Scientist: The target is photosystem reaction center subunit H from Sphingomonas oleivorans: MPTDAPSAPPPSAPSHATKPTSRLVASDRVEGAAVYARDGHKLGTVRSFIIDRISGQIVFVVMSVGGFLGLGQKYHPLPWDMLAYDEFKDGYVINFDLDMLHGSPSYRPDDAPEFDEAYGQRIATYYMPSRKADY

The starting binder is a nanobody, numbered sequentially along its chain: QVQLQESGGGLVQAGGSLRLSCAASGYISRLYLVGWYRQAPGKEREFVAAIFFYGLTEYADSVKGRFTISRDNAKNTVYLQMNSLKPEDTAVYYCAAQLSVDSPDYYWGQGTQVTVSS

Structure prediction before any mutation:
């Protein structure tokens, strides 16, 4: 039988200072956070996370864009590790070329795909060149 | 403050093509999105197509495959290429822009008439 809900995740290596620091944030404080391009343009907001149920890791962030009159919202799954928190913007900055977005997998809320392994792999493969370019 | 001016409307036979242009007074690359809307007599204004500042495009289901939105930043102009036109495409077409993702302000052109004869 599994035990009670797990405690907070362990701190990362070199997380310690002379005082404890918190690496934890409640998910409802991240949902709604702004997402920015590197040049400062606001792209949209965090709608939700895609979490690997076995590892507990966040794999994708679903960014919401749109909402212009008559245009519904559109969702872009972004690899979580390609977003970096910026405390001055109080939001997340993408770590890939902005041009990648216009060809990326996306969907409307009322026409969402199954988030199965194939779809996840399609997203990961799409963003793979950005990881190599950063290499 | 952005001023938008449409052009390229007119009368065309069913099956024909038109290209609409939307010229902006400011840099279109600074606008969160630019789009086309249309309104037929007695009907509500409806979404046709939009292009985001990062190049993503969206289309209404009724025009998908027939219409193409594009942007030329050097000419500060957004285009709507309309192919395989049908009588039900007859409407006043409006260009519209949203300044930022959070902006409540939407800028509209004056509209250009498109009439598709059967």
């Amino acid at each position: 039988m599994p035990t009670d809900a797990p405690s907070a995740p362990p701190p990362s290596a070199p997380s310690h200072a002379t005082k404890p620091t918190s690496r934890l944030v409640a998910s409802d404080r991240v949902e709604g956070a702004a997402v920015y391009a590197r040049d400062g343009h606001k792209l949209g907001t965090v709608r939700s996370f895609i979490i690997d149920r076995i590892s507990g890791q966040i794999v994708f962030v679903v960014m919401s864009v749109g909402g212009f009159l008559g245009l519904g919202q559109k969702y872009h799954p972004l690899p979580w590790d390609m977003l970096a928190y910026d405390e001055f913007k109080d939001g997340y900055v993408i770590n890939f070329d902005l041009d990648m977005l216009h060809g990326s997998p996306s969907y409307r809320p009322d026409d969402a795909p199954e988030f199965d392994e194939a779809y996840g792999q399609r997203i990961a493969t799409y963003y793979m060149p950005s990881r190599k370019a950063d290499y | 403050q952005v001023q938008l001016q449409e052009s390229g409307g007119g009368l065309v036979q069913a099956g024909g093509s038109l290209r609409l242009s939307c010229a902006a007074s400011g840099y279109i690359s600074r606008l969160y999105l630019v789009g086309w809307y249309r309104q037929a007599p007695g009907k509500e204004r409806e979404f046709v197509a939009a292009i985001f500042f990062y190049g993503l495009t969206e289309y209404a289901d009724s025009v998908k495959g027939r219409f193409t939105i594009s942007r030329d930043n050097a000419k500060n102009t957004v285009y709507l290429q309309m192919n395989s036109l049908k009588p039900e495409d007859t409407a006043v077409y409006y260009c519209a822009a949203q300044l930022s993702v959070d902006s409540p302000d939407y800028y509209w052109g004056q509209g250009t008439q498109v009439t598709v004869s059967s």

How does it sit?

Colleague: Every structure and binding outcome here is a prediction from modelled complexes, not a measurement. The binder's framework and CDR3 gather around the target's Phe68 and Leu69. CDR1 meets target Leu43, while CDR2 covers a hydrophobic patch including Leu43, Val65, Leu98 and Leu101. Binder Glu58 and Asp102 form salt bridges with target Lys74 and Lys42, respectively.

Scientist: How would Tyr54Trp, in CDR2, change engagement with the target?

Colleague: It strengthens predicted engagement and becomes the running best. Tyrosine packs against target Leu43, Leu98 and Leu101. Tryptophan also reaches Val65, so its larger ring probably fills this hydrophobic patch better.

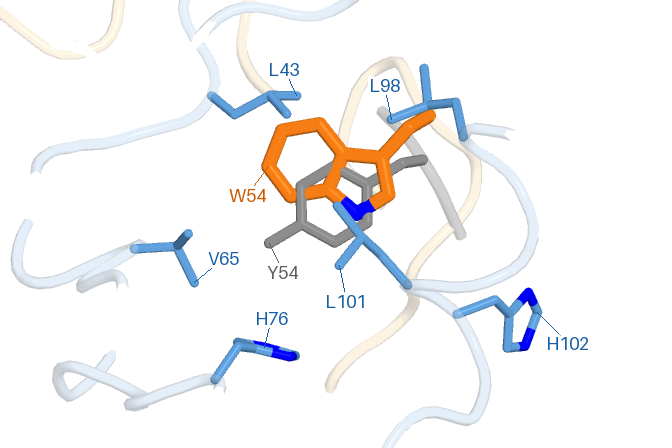
Tyr54Trp near target Leu43, Val65, Leu98 and Leu101, with the old side chain gray, the new one orange and target residues blue. Dashes in these pictures mark polar contacts in a single prediction; the text counts only contacts that most of the models share.

Scientist: What would you expect from Tyr32Gly, in CDR1?

Colleague: Expect much weaker binding. Tyrosine rests against target Leu43 and hydrogen-bonds to its backbone. Glycine has no side chain for either job, which may be why this variant finds no reliable pose.

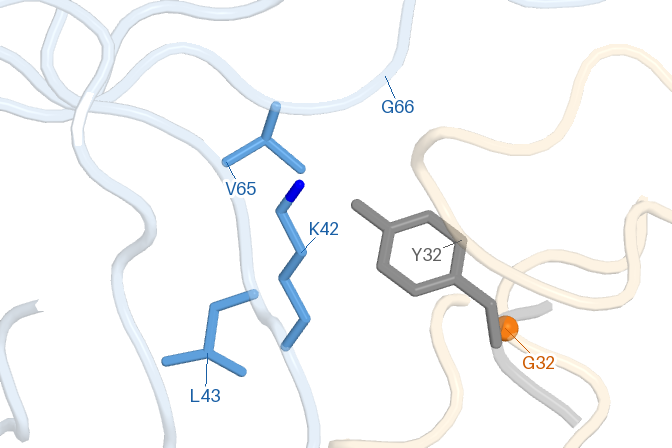
Tyr32Gly near target Lys42, Leu43, Val65 and Gly66.

Scientist: Is binding impaired by Asp102Trp, in CDR3?

Colleague: Yes, severely, in the prediction. Aspartate forms a salt bridge with target Lys42. Tryptophan removes the charge and adds bulk, either of which could explain why the complex can no longer be modelled with confidence.

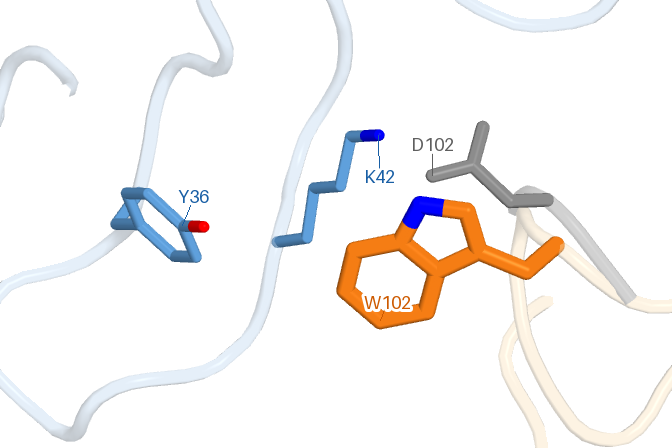
Asp102Trp near target Tyr36 and Lys42.

Scientist: How would Ser29Asp with Arg30Ile, both in CDR1, change engagement?

Colleague: They strengthen predicted engagement, and both join the running best. The old residues only graze target His41. Now aspartate hydrogen-bonds to it and isoleucine packs against it, while binder Leu33 gains contact with target Leu71. Polar and nonpolar partners both suit histidine, but neither mutation can be credited alone.

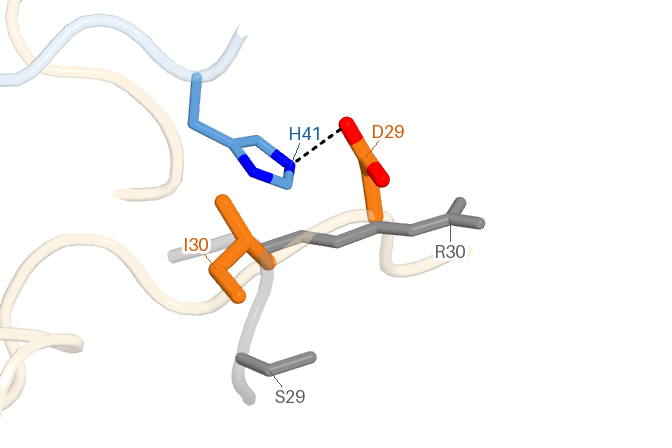
Ser29Asp and Arg30Ile at target His41, with the old binder overlaid on the new pose.

Scientist: What would you expect from Leu56Glu, in CDR2?

Colleague: Expect stronger binding, so it is carried forward. Leucine lies against target Lys74 and His76. Glutamate keeps the Lys74 packing, adds a salt bridge to it and hydrogen-bonds to His76. That polar match apparently outweighs binder Leu33 losing target Leu71.

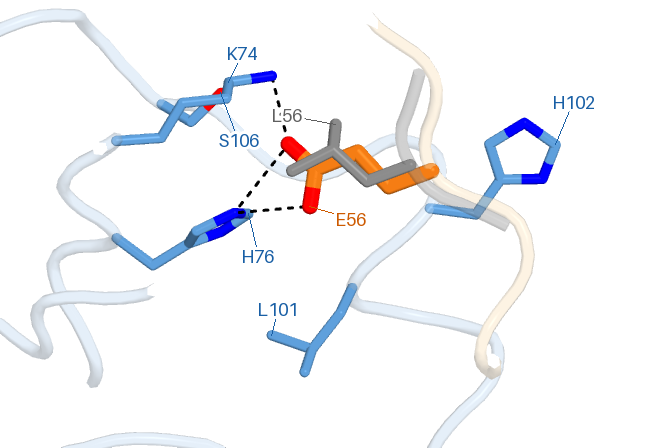
Leu56Glu near target Lys74, His76 and His102.

Scientist: Is binding impaired by Trp54Thr with Thr57Gln, both in CDR2?

Colleague: Yes, predicted binding falls sharply, and no dependable pose emerges. Trp54 covers the target's hydrophobic patch, whereas Thr57 only brushes target Lys74. Losing the large ring is the likelier cause, though the pair leaves that unproven.

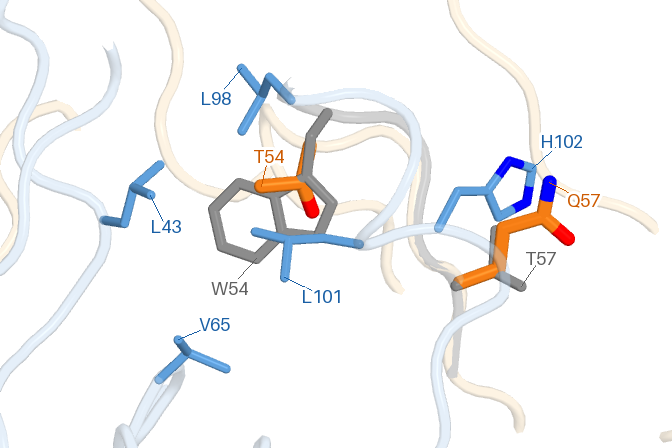
Trp54Thr and Thr57Gln overlaid on the earlier pose, near target Leu43, Val65, Leu98 and Leu101.

Scientist: How would Tyr32Asp in CDR1 with Ala97Leu in CDR3 change engagement?

Colleague: They greatly weaken predicted engagement. Position 32 gives up its packing and backbone hydrogen bond at target Leu43 and bonds to target His41, which binder Asp29 releases. Leu97 loses alanine's faint touch on target Phe68. The result fits a need for tyrosine at 32, but either mutation could contribute.

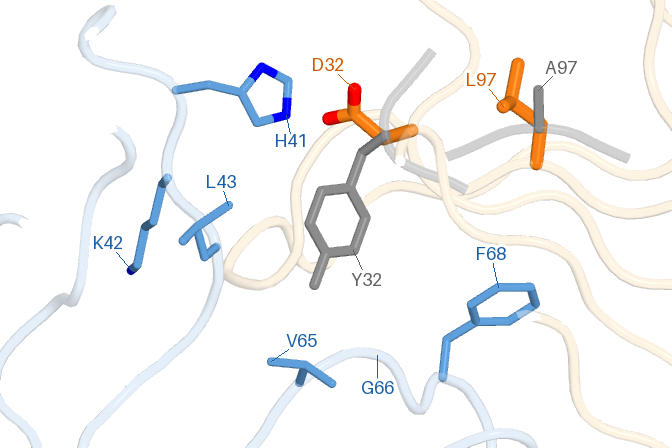
Tyr32Asp and Ala97Leu near target His41, Leu43 and Phe68.

Scientist: What would you expect from Leu99Ala with Val101Pro, in CDR3?

Colleague: Expect roughly unchanged binding, so the running best stands. Neither residue at 99 makes lasting contact with the target, and proline packs against target Lys42 as valine does. Binder Asp29 adds packing on target His41, without evident benefit.

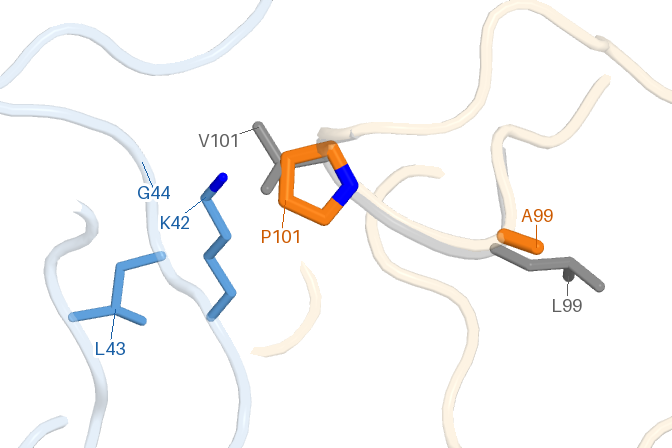
Leu99Ala and Val101Pro near target Lys42, Leu43 and Gly44.

Scientist: Is binding impaired by Val101Pro alone?

Colleague: No, it's predicted to be preserved. Proline again keeps the Lys42 contact, suggesting the loop tolerates its rigidity. Binder Tyr37 and Ala96 slip off target Phe68, while binder Leu33 picks up target Leu71.

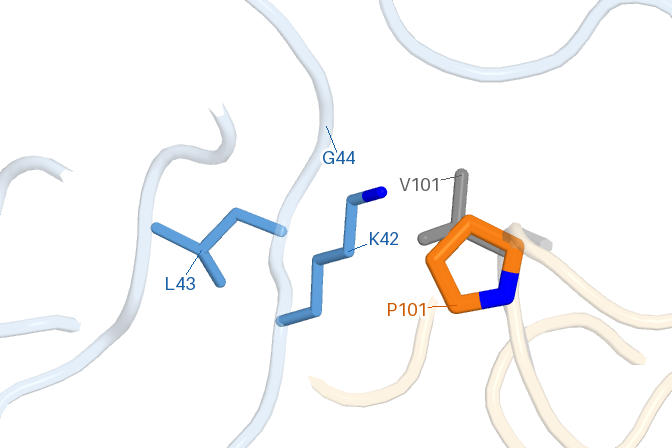
Val101Pro near target Lys42, Leu43 and Gly44.

Scientist: How would Ala97Asn, in CDR3, change engagement?

Colleague: It greatly weakens predicted engagement. Both residues just skim target Phe68, and binder Leu33 even gains target Leu71, so the contacts don't explain it. Perhaps the base of CDR3 needs a small side chain here, which would also fit the variant carrying Leu97.

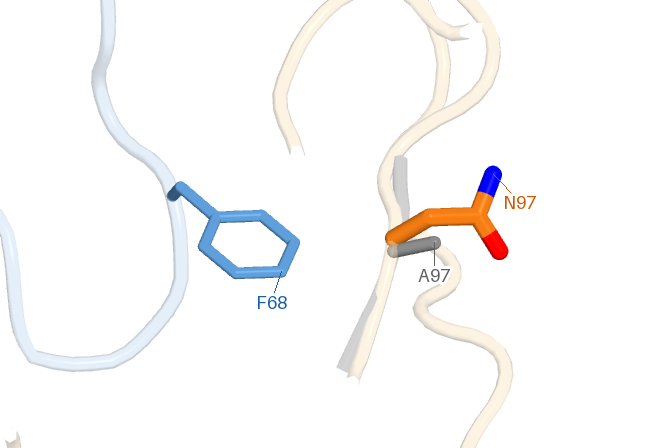
Ala97Asn beside target Phe68.

Scientist: What would you expect from Ile28Thr, in CDR1?

Colleague: Expect about the same binding. Neither side chain stays in touch with the target, so the added polarity probably matters little.

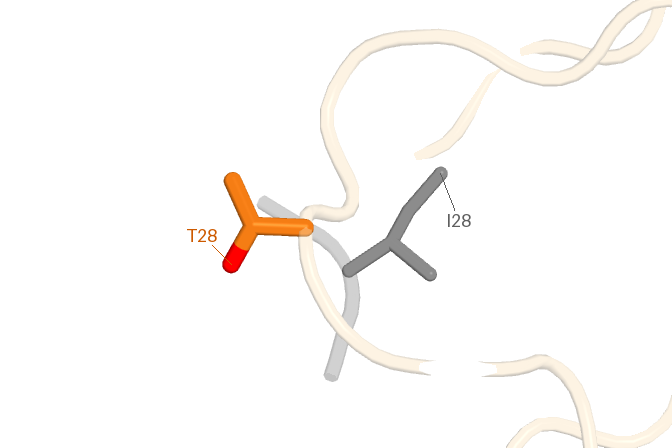
Ile28Thr, with no target residue close enough to draw.

Scientist: Is binding impaired by Leu33Ile, in CDR1?

Colleague: No, the prediction has it preserved. Isoleucine is similarly sized and hydrophobic, and packs against target Phe68 as leucine does. Binder Ala96 loses that ring at no apparent cost.

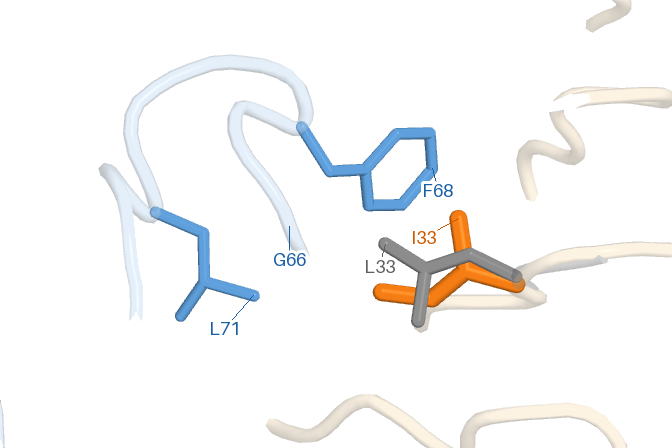
Leu33Ile near target Gly66, Phe68 and Leu71.

Scientist: How would Leu33Ile with Thr57Ala change engagement?

Colleague: They leave predicted engagement about unchanged. Ile33 still meets target Phe68, and alanine, like threonine, hardly reaches target Lys74. Binder Phe47 and Ala50 gain Phe68 as Gln98 loses it, and binder Glu58 leaves target Leu71. These shifts seem to balance.

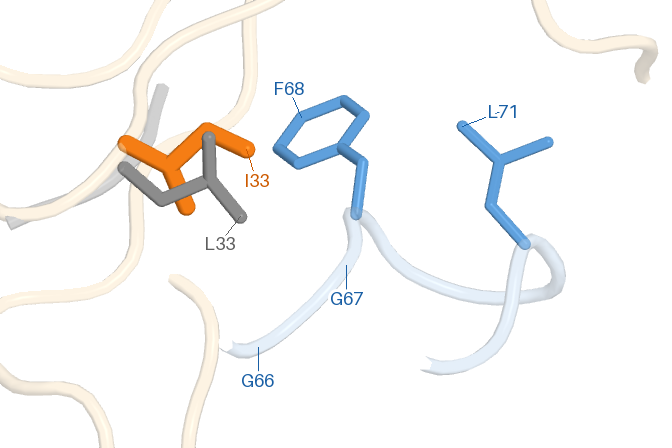
Leu33Ile near target Gly66, Gly67, Phe68 and Leu71.

Scientist: What would you expect from Glu56Asp, in CDR2?

Colleague: Expect weaker binding. Aspartate keeps the salt bridge to target Lys74 and the hydrogen bond to His76, and adds hydrogen bonds involving backbone atoms with target His102 and Gly103. But it no longer packs against Lys74, so glutamate's extra length may matter more than those additions.

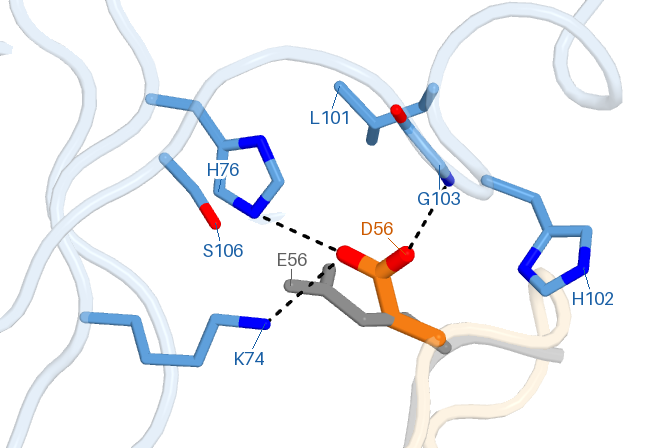
Glu56Asp near target Lys74, His76, His102 and Gly103.

Scientist: Is binding impaired by Phe52Gln with Phe53Leu, in CDR2?

Colleague: Yes, it's predicted to be impaired. Position 52 trades packing on target Val65 and Gly66 for a hydrogen bond to the Gly66 backbone. Position 53 keeps target His41 but loses Leu43 and Leu98. Other contacts shift, including around target Phe68, but reduced hydrophobic coverage is the likely cost, and neither mutation is isolated.

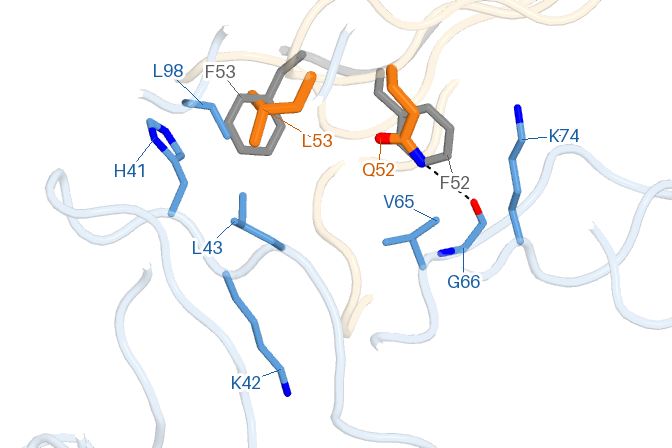
Phe52Gln and Phe53Leu near target His41, Leu43, Val65, Gly66 and Leu98.

Scientist: How would Phe52Leu alone change engagement?

Colleague: It weakens predicted engagement. Phenylalanine lies over target Val65 and Gly66, whereas leucine scarcely reaches Val65, and binder Leu33 gaining target Leu71 doesn't compensate. The site seems to need the ring's reach as well as hydrophobicity.

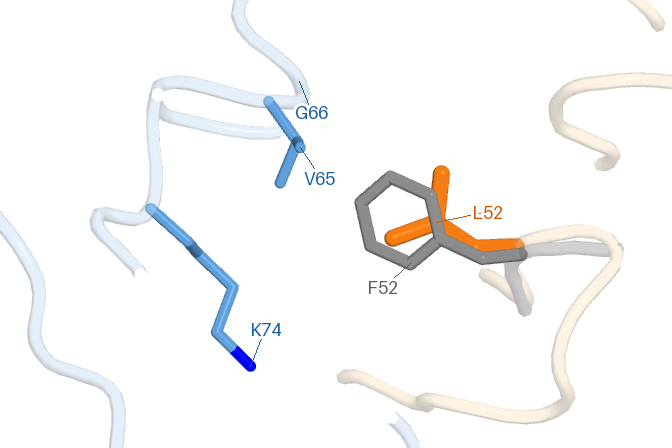
Phe52Leu near target Val65, Gly66 and Lys74.

Scientist: What would you expect from Val101Tyr, in CDR3?

Colleague: Expect roughly unchanged binding. Tyrosine extends valine's contact with target Lys42 to Leu43, Gly44 and Thr45, and binder Asp29, Leu33 and Glu56 gain contacts too. The contacts don't explain why that brings no benefit.

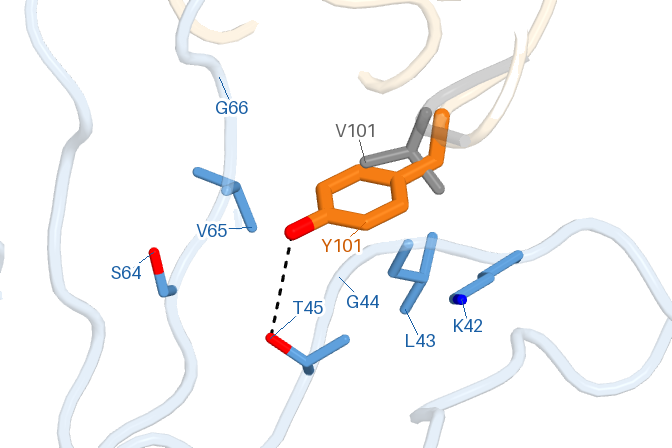
Val101Tyr near target Lys42, Leu43, Gly44 and Thr45.

Scientist: Which design is best overall?

Colleague: The one carrying Ser29Asp, Arg30Ile, Tyr54Trp and Leu56Glu. Its interface is modelled confidently, and its predicted binding is far better than the starting design's: QVQLQESGGGLVQAGGSLRLSCAASGYIDILYLVGWYRQAPGKEREFVAAIFFWGETEYADSVKGRFTISRDNAKNTVYLQMNSLKPEDTAVYYCAAQLSVDSPDYYWGQGTQVTVSS

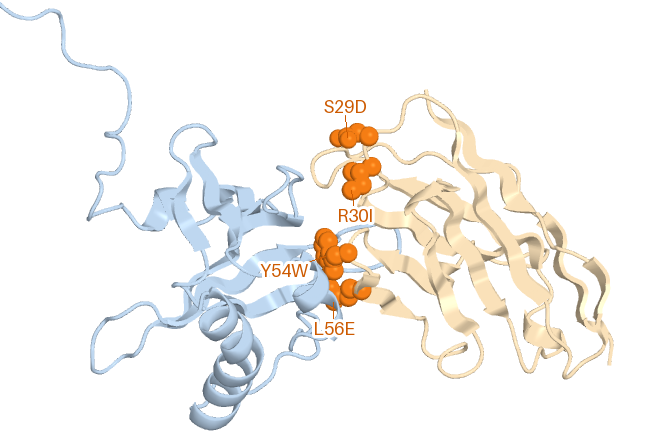
The final complex, with the target pale blue, the binder pale orange and side chains that differ from the start as orange spheres.

Scientist: So what does this target want from a binder?

Colleague: The predictions favor aromatic coverage of the target's Leu43, Val65, Leu98 and Leu101 patch, with tryptophan at binder position 54, phenylalanine at 52 and probably 53, and tyrosine at 32, which also bonds to the target backbone. They favor acids facing the target's lysines: Asp102 at Lys42, and Glu56, rather than aspartate or leucine, beside Glu58 at Lys74. Binder Asp29 and Ile30 together suit target His41.

Binder Leu33, Tyr37, Tyr106 and Trp108 surround target Phe68 and Leu69, though only position 33 is varied, and it accepts isoleucine. Positions 28, 57, 99 and 101 tolerate some change without predicted gain. The predictions argue against shrinking the aromatics at 32, 52 and 54, replacing Asp102 with a bulky neutral residue, or enlarging Ala97.